A binder for this site on HspQ, a heat shock protein from Planctomycetota, faces a mixed chemical problem. Hydrophobic side chains lie among aspartates and arginines, much of the surface is loop, and backbone groups are open to hydrogen bonding. Covering the greasy parts must be balanced against the cost of stripping water from the polar ones.

The target sequence: MRKVEGDSMTGGDDEIFDDLPRFVPGQLVRHRRYGYRGVVVDFDMRCQADDDWYRSNRTQPDRDQPWYHVLADGSSAVTYAAESSLEDDVISAPVRHPVVDRFFEPFDSGAGRYDRNDQPWQGWMQS

The starting binder, a nanobody: QVQLQESGGGLVQAGGSLRLSCAASGYQGHYDMKGWYRQAPGKEREFVAAISHPTVKPYADSVKGRFTISRDNAKNTVYLQMNSLKPEDTAVYYCAARDNMTPFTSYWGQGTQVTVSS

Modelled complex:
């Protein structure tokens, strides 16, 4: 199924063509289907997982959208999720994850998010 | 409200270099996303590069190794350094930004023409 790209930037509603990623590193997110929360550590402008991984994905979200690397709260997991699968996390609480302090300054409770530090992300493909 | 002004486009020979600038006013907050898209005649607009943080800089595969996105926070300006230019890089280049205070809202510049002659 081909995503409808706008034939130009027409103004008004922009939901029909590729835009900049909705979420940024340090932002808290929640997975709409699986319910876990986490913090975005990095992203790709389109799905970088191989076809075998993607075909095994239960929902197969459109590859041609941003995909995010997420440090999942209460676990050691790093998940890889399409933008359409994520929403804002409104709990505004720190994420418990073994490597959160490696990539982020301490949680900013006033802003409800993390500040990304300069440690480069090496990609989910390492695991 | 973010307002974007692009500059630096022009005509350049293949193999040459060009630096695009995008000055943003009304830019707020640390976690904003800025980027560049391009559109050649008769083609769909395509992603070129984005920057959220100095170490978070995705690039389109067609430009990796040749283009570098960077920013100067003191000037609230994002740059696209384009090296080893090819005729297929010819396009209108658009600066884009996402304000972290109004998610789902993208702001776009007017575009700057880059023409690479062989």
């Amino acid at each position: 199924m081909r995503k409808v790209e706008g034939d130009s930037m027409t103004g008004g509603d922009d939901e029909i063509f590729d835009d900049l990623p909705r979420f940024v590193p340090g932002q808290l997110v929640r997975h709409r289907r699986y319910g876990y929360r986490g913090v975005v550590v990095d992203f790709d402008m389109r799905c970088q997982a191989d076809d075998d991984w993607y075909r095994s994905n239960r929902t197969q979200p459109d590859r041609d959208q941003p995909w995010y690397h997420v440090l999942a709260d209460g676990s050691s997991a790093v998940t890889y999720a399409a933008e359409s699968s994520l929403e804002d996390d409104v709990i505004s609480a720190p994420v418990r994850h073994p490597v959160v302090d490696r990539f982020f300054e301490p949680f900013d409770s006033g802003a409800g998010r993390y500040d990304r530090n300069d440690q480069p992300w090496q990609g989910w493909m390492q695991s | 409200q973010v307002q974007l002004q692009e500059s630096g486009g022009g005509l350049v020979q293949a193999g040459g270099s060009l630096r695009l600038s995008c000055a943003a006013s009304g830019y707020q907050g640390h976690y904003d996303m800025k980027g560049w898209y391009r559109q050649a005649p008769g083609k769909e607009r395509e992603f070129v590069a984005a920057i959220s943080h100095p170490t978070v800089k995705p690039y389109a595969d067609s430009v990796k190794g040749r283009f570098t996105i960077s920013r100067d926070n003191a000037k609230n300006t994002v740059y696209l350094q384009m090296n080893s230019l090819k005729p297929e890089d010819t396009a209108v280049y658009y600066c884009a930004a996402r304000d972290n205070m109004t998610p789902f809202t993208s702001y776009w510049g007017q575009g700057t023409q880059v023409t690479v002659s062989s």

Numbering runs sequentially along each chain and follows no antibody scheme. All structures and binding outcomes here are computational estimates, and none has been measured.

At the outset, the binder's Met33 lies against target Leu20, Pro21, Val24 and Phe43, while framework Tyr37 hydrogen bonds to the backbone of target Asp19 and Leu20. Each variant makes one change to the baseline, the best design so far.

We begin by changing His53 to Trp in the binder's CDR2. Predicted affinity does not depart from the baseline, so His53 stays. Histidine rests against target Arg116, Asn117 and Asp118 and hydrogen bonds to the Arg116 backbone. Tryptophan instead bonds to Asp118. The binder shifts, gaining a salt bridge from its Lys57 to target Asp42 but losing some packing on target Val24 and Pro25. These gains and losses may cancel.

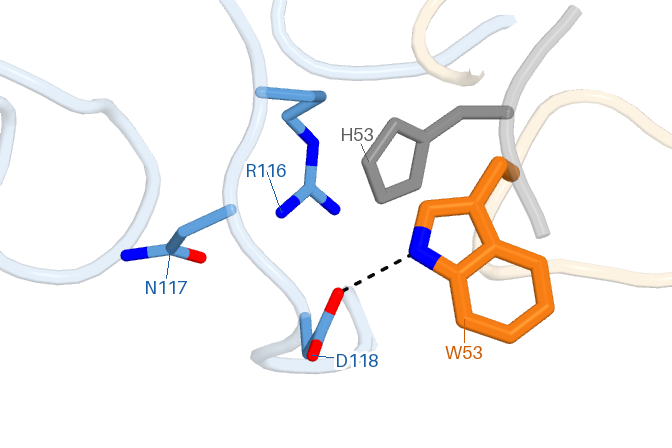
His53 to Trp beside target Arg116, Asn117 and Asp118, with the old side chain gray, the new one orange and target residues blue. These views use one predicted model apiece and draw its polar contacts as dashes; a bond that most other predictions lack is treated as absent in the text.

Changing His53 to Ser has an unfavorable predicted effect on binding. No reliable pose emerges, so there are no new contacts to read. Serine is probably too short to cover the target's Arg116 to Asp118 loop or bond to it as either ring does.

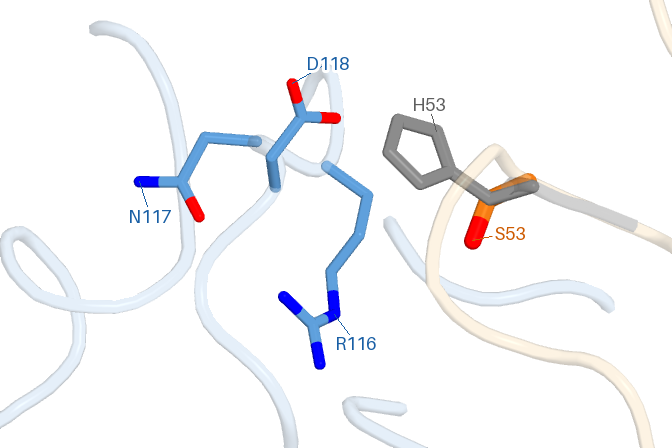
His53 to Ser, laid onto the baseline pose, with target Arg116, Asn117 and Asp118.

In CDR3, the binder is changed from Arg98 to His. Impaired binding is expected, and the complex cannot be placed with confidence. Arginine lies along target Leu20 and hydrogen bonds to the backbone of Leu20 and Pro21. The shorter, mostly neutral histidine plausibly cannot reach those carbonyls.

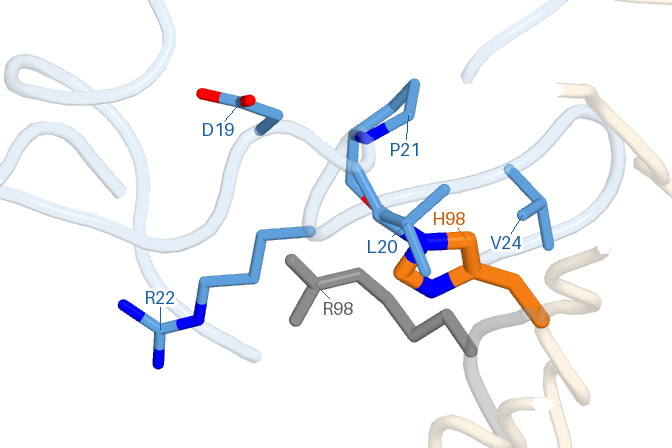
Arg98 to His, with the target stretch from Asp19 to Arg22 and Val24.

Back in CDR2, the His53 to Asp variant is probably a weaker binder than the baseline. Its pose is also uncertain. Like serine, aspartate lacks a ring, and it would bring negative charge toward target Asp118. The substitutions here suggest a need for a sizeable side chain that donates a hydrogen bond.

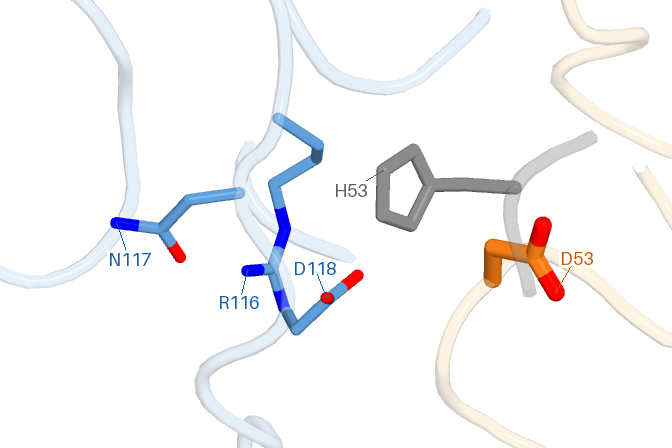
His53 to Asp, with target Arg116, Asn117 and Asp118.

Changing Phe104 to Asp in CDR3 is predicted to be highly beneficial, and this variant becomes the baseline. Phenylalanine lies against target Arg22, whereas aspartate makes no consistent contact. Instead, binder Pro103 settles against Arg22 and binder Ser106 hydrogen bonds to target Asp19. Removing the bulky ring may let CDR3 sit better, so the benefit could be indirect.

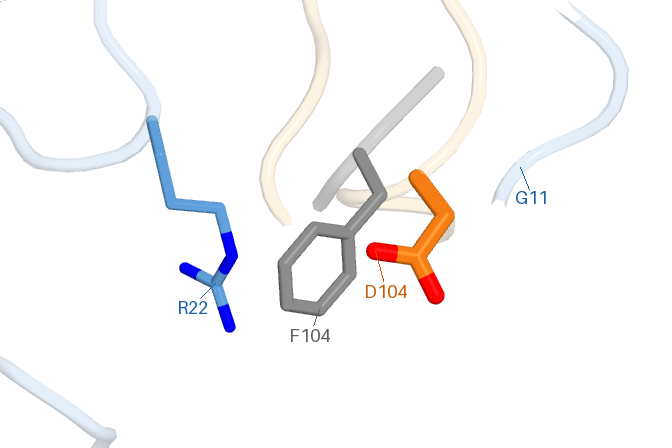
Phe104 to Asp, with target Gly11 and Arg22.

With Pro54 to Asn in CDR2, predicted affinity declines. Proline has no lasting contact with the target, and asparagine only grazes target Asp118 in a different pose. Proline restricts backbone rotation, so its job may be to hold the loop that presents the binder's His53.

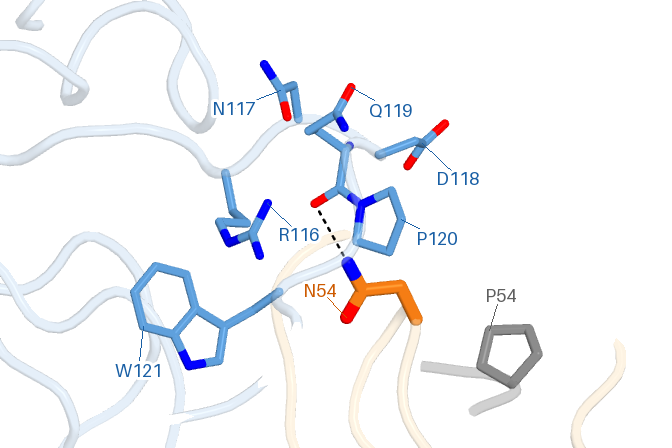
Pro54 to Asn, with the old binder laid onto the new pose, near target Arg116 to Trp121.

Also in CDR2, Ser52 to Phe has a strongly unfavorable computed effect. Serine sits against target Val24 in this baseline, and the variant finds no dependable pose. A hydrophobic neighbor might seem to invite phenylalanine, but there is probably no room for the ring.

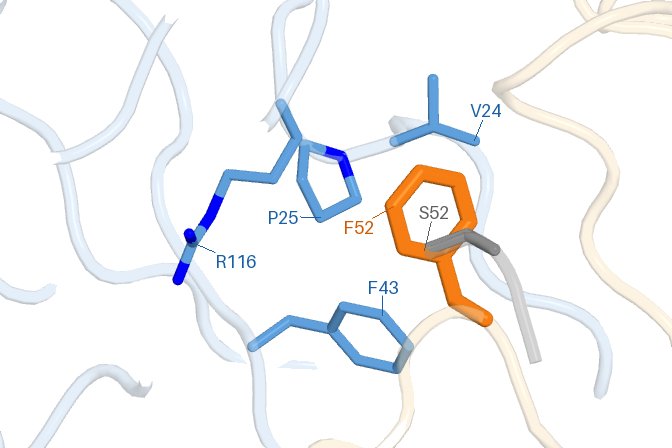
Ser52 to Phe, with target Val24, Pro25, Phe43 and Arg116.

Next, CDR3 is changed from Pro103 to Arg. Predicted binding is enhanced, and the change is carried forward. Proline's packing on target Arg22 gives way to a salt bridge with target Asp88, although the new positive charge also lies near Arg22. As the pose shifts, binder Asn100 meets Arg22 and hydrogen bonds to the backbone of target Pro21 and Arg22. The salt bridge, the reseated loop or both could account for the gain.

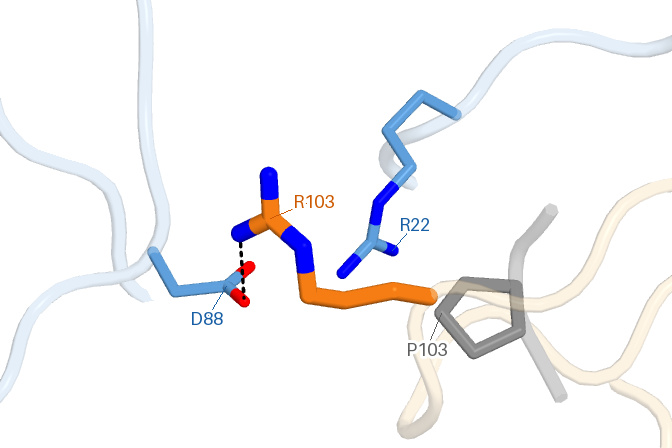
Pro103 to Arg, with target Arg22 and Asp88.

The Asn100 to Leu variant, again in CDR3, is probably a much weaker binder than the baseline. Leucine keeps asparagine's contact with target Val24 but loses the hydrogen bonds to Pro21 and Arg22, and the binder moves. A new bond from binder Thr55 to the target Asn117 backbone does not appear to compensate. These side chains are similar in size, which points to the amide's hydrogen bonding as the important property.

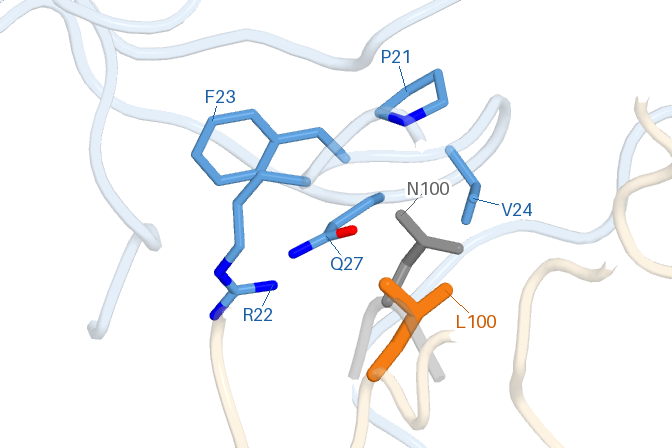
Asn100 to Leu, with target Pro21 to Val24 and Gln27.

Changing Pro58 to Asn in CDR2 is modelled as beneficial and joins the baseline. Asparagine preserves proline's packing on target Phe43 and Met45, adds contact with Asp44, and hydrogen bonds to the Met45 backbone, which proline has no donor to do. In the shifted pose, binder Ala50, Ser52 and Val56 gain contacts with target Phe43, Pro25 and Arg116, respectively. Binder Arg103 loses both its salt bridge and its proximity to target Arg22. A better seated CDR2 seems to outweigh the lost ion pair.

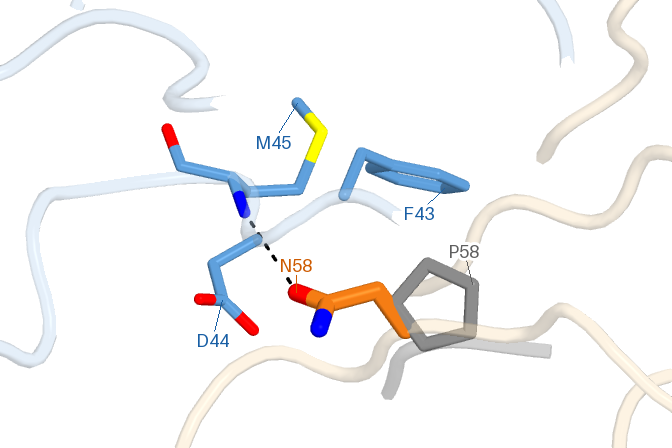
Pro58 to Asn, with target Phe43, Asp44 and Met45.

With Asp104 to Gly, predicted affinity holds level, and Asp104 is kept. In the current baseline this aspartate forms a salt bridge with target Arg22, while glycine makes no stable contact. Binder Met101 also loses its packing on target Val24 and Gln27, and the backbone of binder Ser106 gains a bond to target Asp19. Since the salt bridge appears dispensable, the earlier gain here probably owes more to removing phenylalanine than to adding charge.

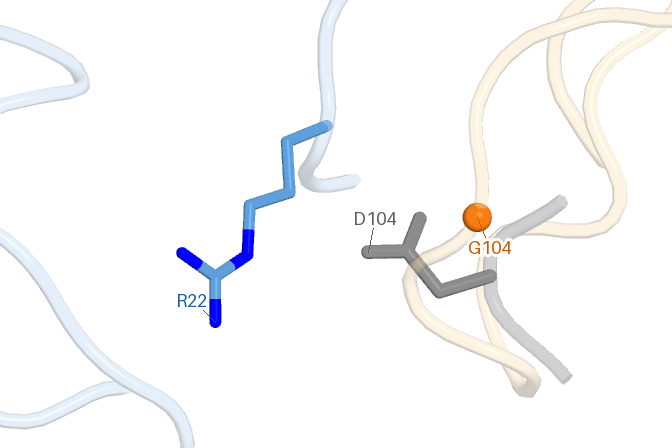
Asp104 to Gly, with target Arg22.

In CDR1, Lys34 to Phe has an unfavorable predicted effect. Both side chains only brush target Leu20, so direct contact does not explain it. Around them, binder Asp32 gains a salt bridge with target Arg113, while binder Tyr31, Met33 and Arg98 each lose some packing. The ring may disturb how the binder holds its loops.

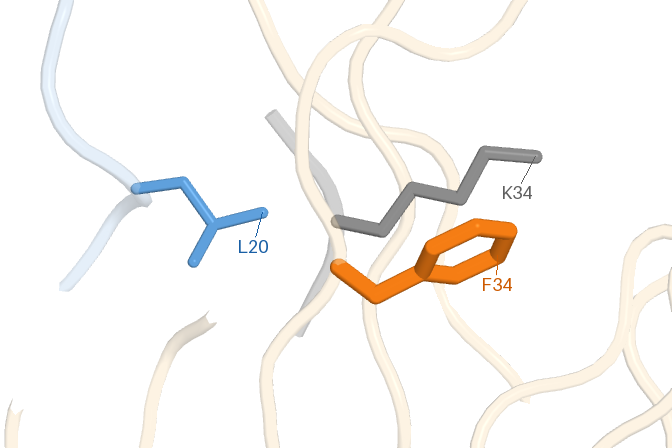
Lys34 to Phe, with target Leu20.

Nearby, the binder is changed from Tyr31 to Met. No net effect on binding is expected, and Tyr31 remains. Tyrosine lies against target Arg113 and Asp115 and hydrogen bonds to the latter. Methionine keeps the Arg113 contact and exchanges Asp115 for Val24 and Gly26. Added packing apparently can stand in for this hydrogen bond.

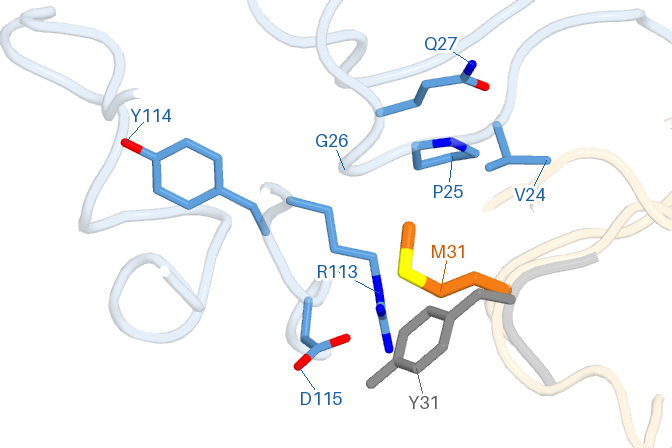
Tyr31 to Met, with target Val24 to Gln27 and Arg113 to Asp115.

The Arg98 to Phe variant is probably a far weaker binder than the baseline, and it yields no trustworthy pose. By now the arginine forms a salt bridge with target Asp19, bonds to the Leu20 backbone and runs along Leu20, Pro21 and Arg22, despite the last one's like charge. Phenylalanine offers only packing. Together with the histidine result, this suggests a need for length, flexibility and a charged hydrogen-bonding tip.

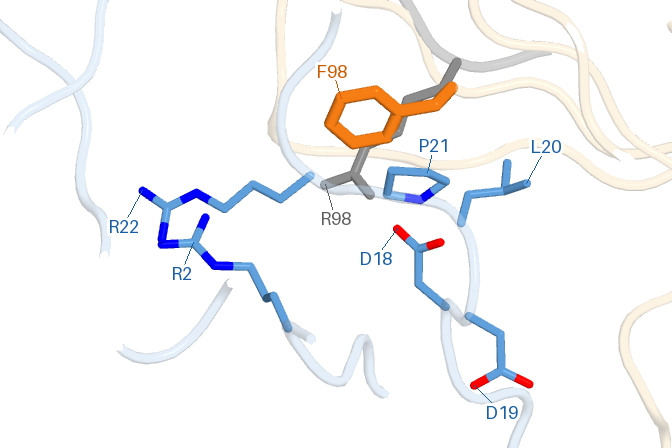
Arg98 to Phe, with target Arg2 and Asp18 to Arg22.

Changing Ser106 to Gln in CDR3 is predicted to be inconsequential and is not adopted. Serine hydrogen bonds to target Asp19. Glutamine reaches further, touching target Arg2, Asp19 and Leu20 and bonding to the backbone of Asp18 and Leu20. However, binder Arg98 loses its salt bridge to target Asp19 and its contact with Pro21. The two side chains may be competing for the same loop.

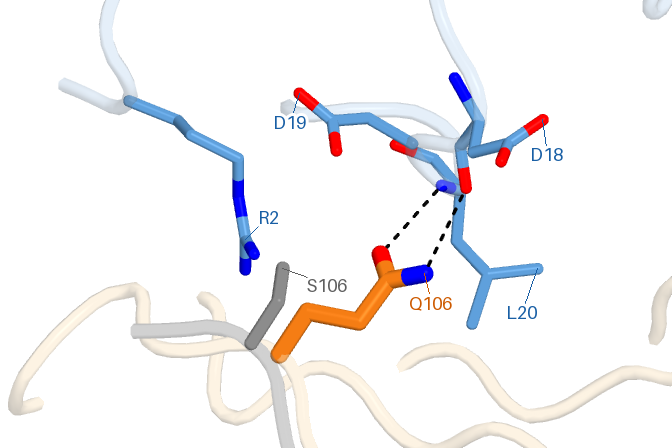
Ser106 to Gln, with target Arg2, Asp18, Asp19 and Leu20.

With Thr55 to Asn in CDR2, computed affinity falls. Threonine rests on target Asp118, while asparagine finds no regular partner. The binder shifts, bringing its His53 and Pro54 to target Asp115 but taking its Ala50 off target Phe43 and its Ser52 off target Pro25. Threonine's branched side chain may help keep CDR2 seated.

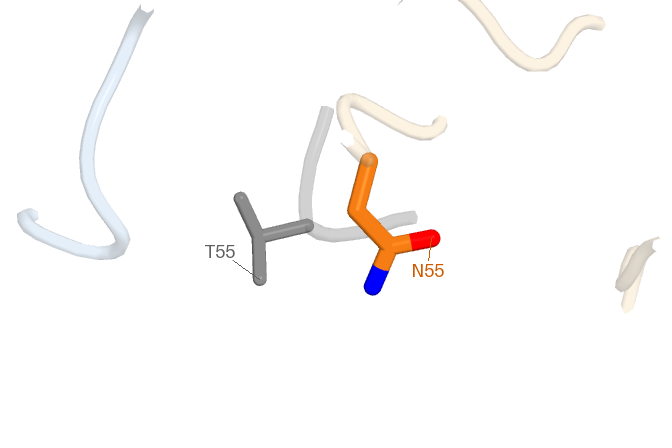
Thr55 to Asn, with the old binder laid onto the new pose and no target residue near enough to draw.

In CDR1, Gly35 to Glu has a strongly unfavorable predicted effect. Glycine lies just within reach of target Leu20, and the variant has no well-defined pose. Glutamate would probably crowd that leucine and bury a charge beside it, not far from the acidic target Asp19.

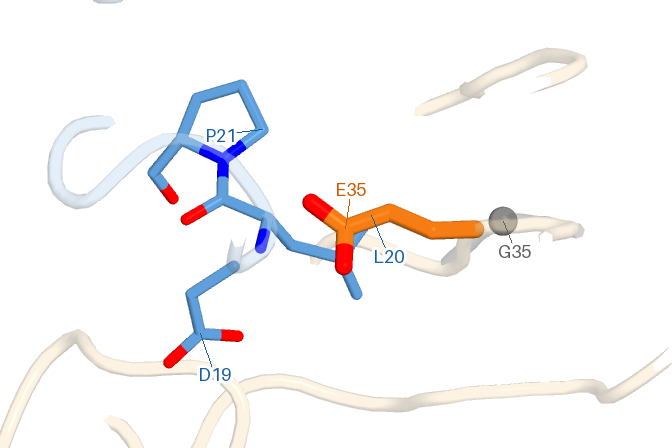
Gly35 to Glu, laid onto the baseline pose, with target Asp19, Leu20 and Pro21.

The best design overall combines Phe104 to Asp, Pro103 to Arg and Pro58 to Asn. It is predicted to bind far better than the starting nanobody, and its interface is modelled with confidence.

Its sequence: QVQLQESGGGLVQAGGSLRLSCAASGYQGHYDMKGWYRQAPGKEREFVAAISHPTVKNYADSVKGRFTISRDNAKNTVYLQMNSLKPEDTAVYYCAARDNMTRDTSYWGQGTQVTVSS

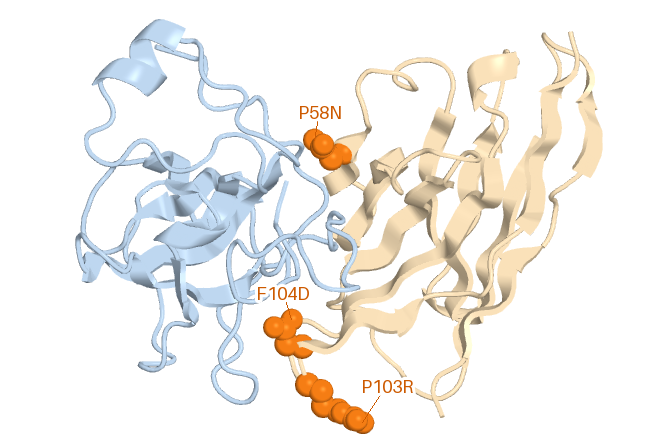
The whole final complex, with the target pale blue, the binder pale orange and the side chains that differ from the start as orange spheres.

What does this target want? The predictions favor a binder that covers its hydrophobic patch while pairing with the backbone alongside. Binder Met33 covers target Leu20, Pro21, Val24 and Phe43, supported by binder Tyr37, Phe47 and Val56, although these positions are not varied here. The best-supported polar choices on the binder are arginine at 98 for target Asp19 and Leu20, asparagine at 100 for the backbone of target Pro21 and Arg22, and asparagine at 58 for the backbone of target Met45. Facing target Arg116 to Asp118, the models favor a hydrogen-bonding ring at binder position 53, followed by Pro54 and Thr55.

The predictions also favor small residues at binder positions 35, 52 and 104, and arginine over proline at 103, even though its salt bridge does not persist. Positions 31 and 106 tolerate the alternatives tried. They argue against phenylalanine at 34, 52, 98 or 104, against an acid at 35 or 53, and against trading a backbone hydrogen bond at 98 or 100 for hydrophobic packing alone.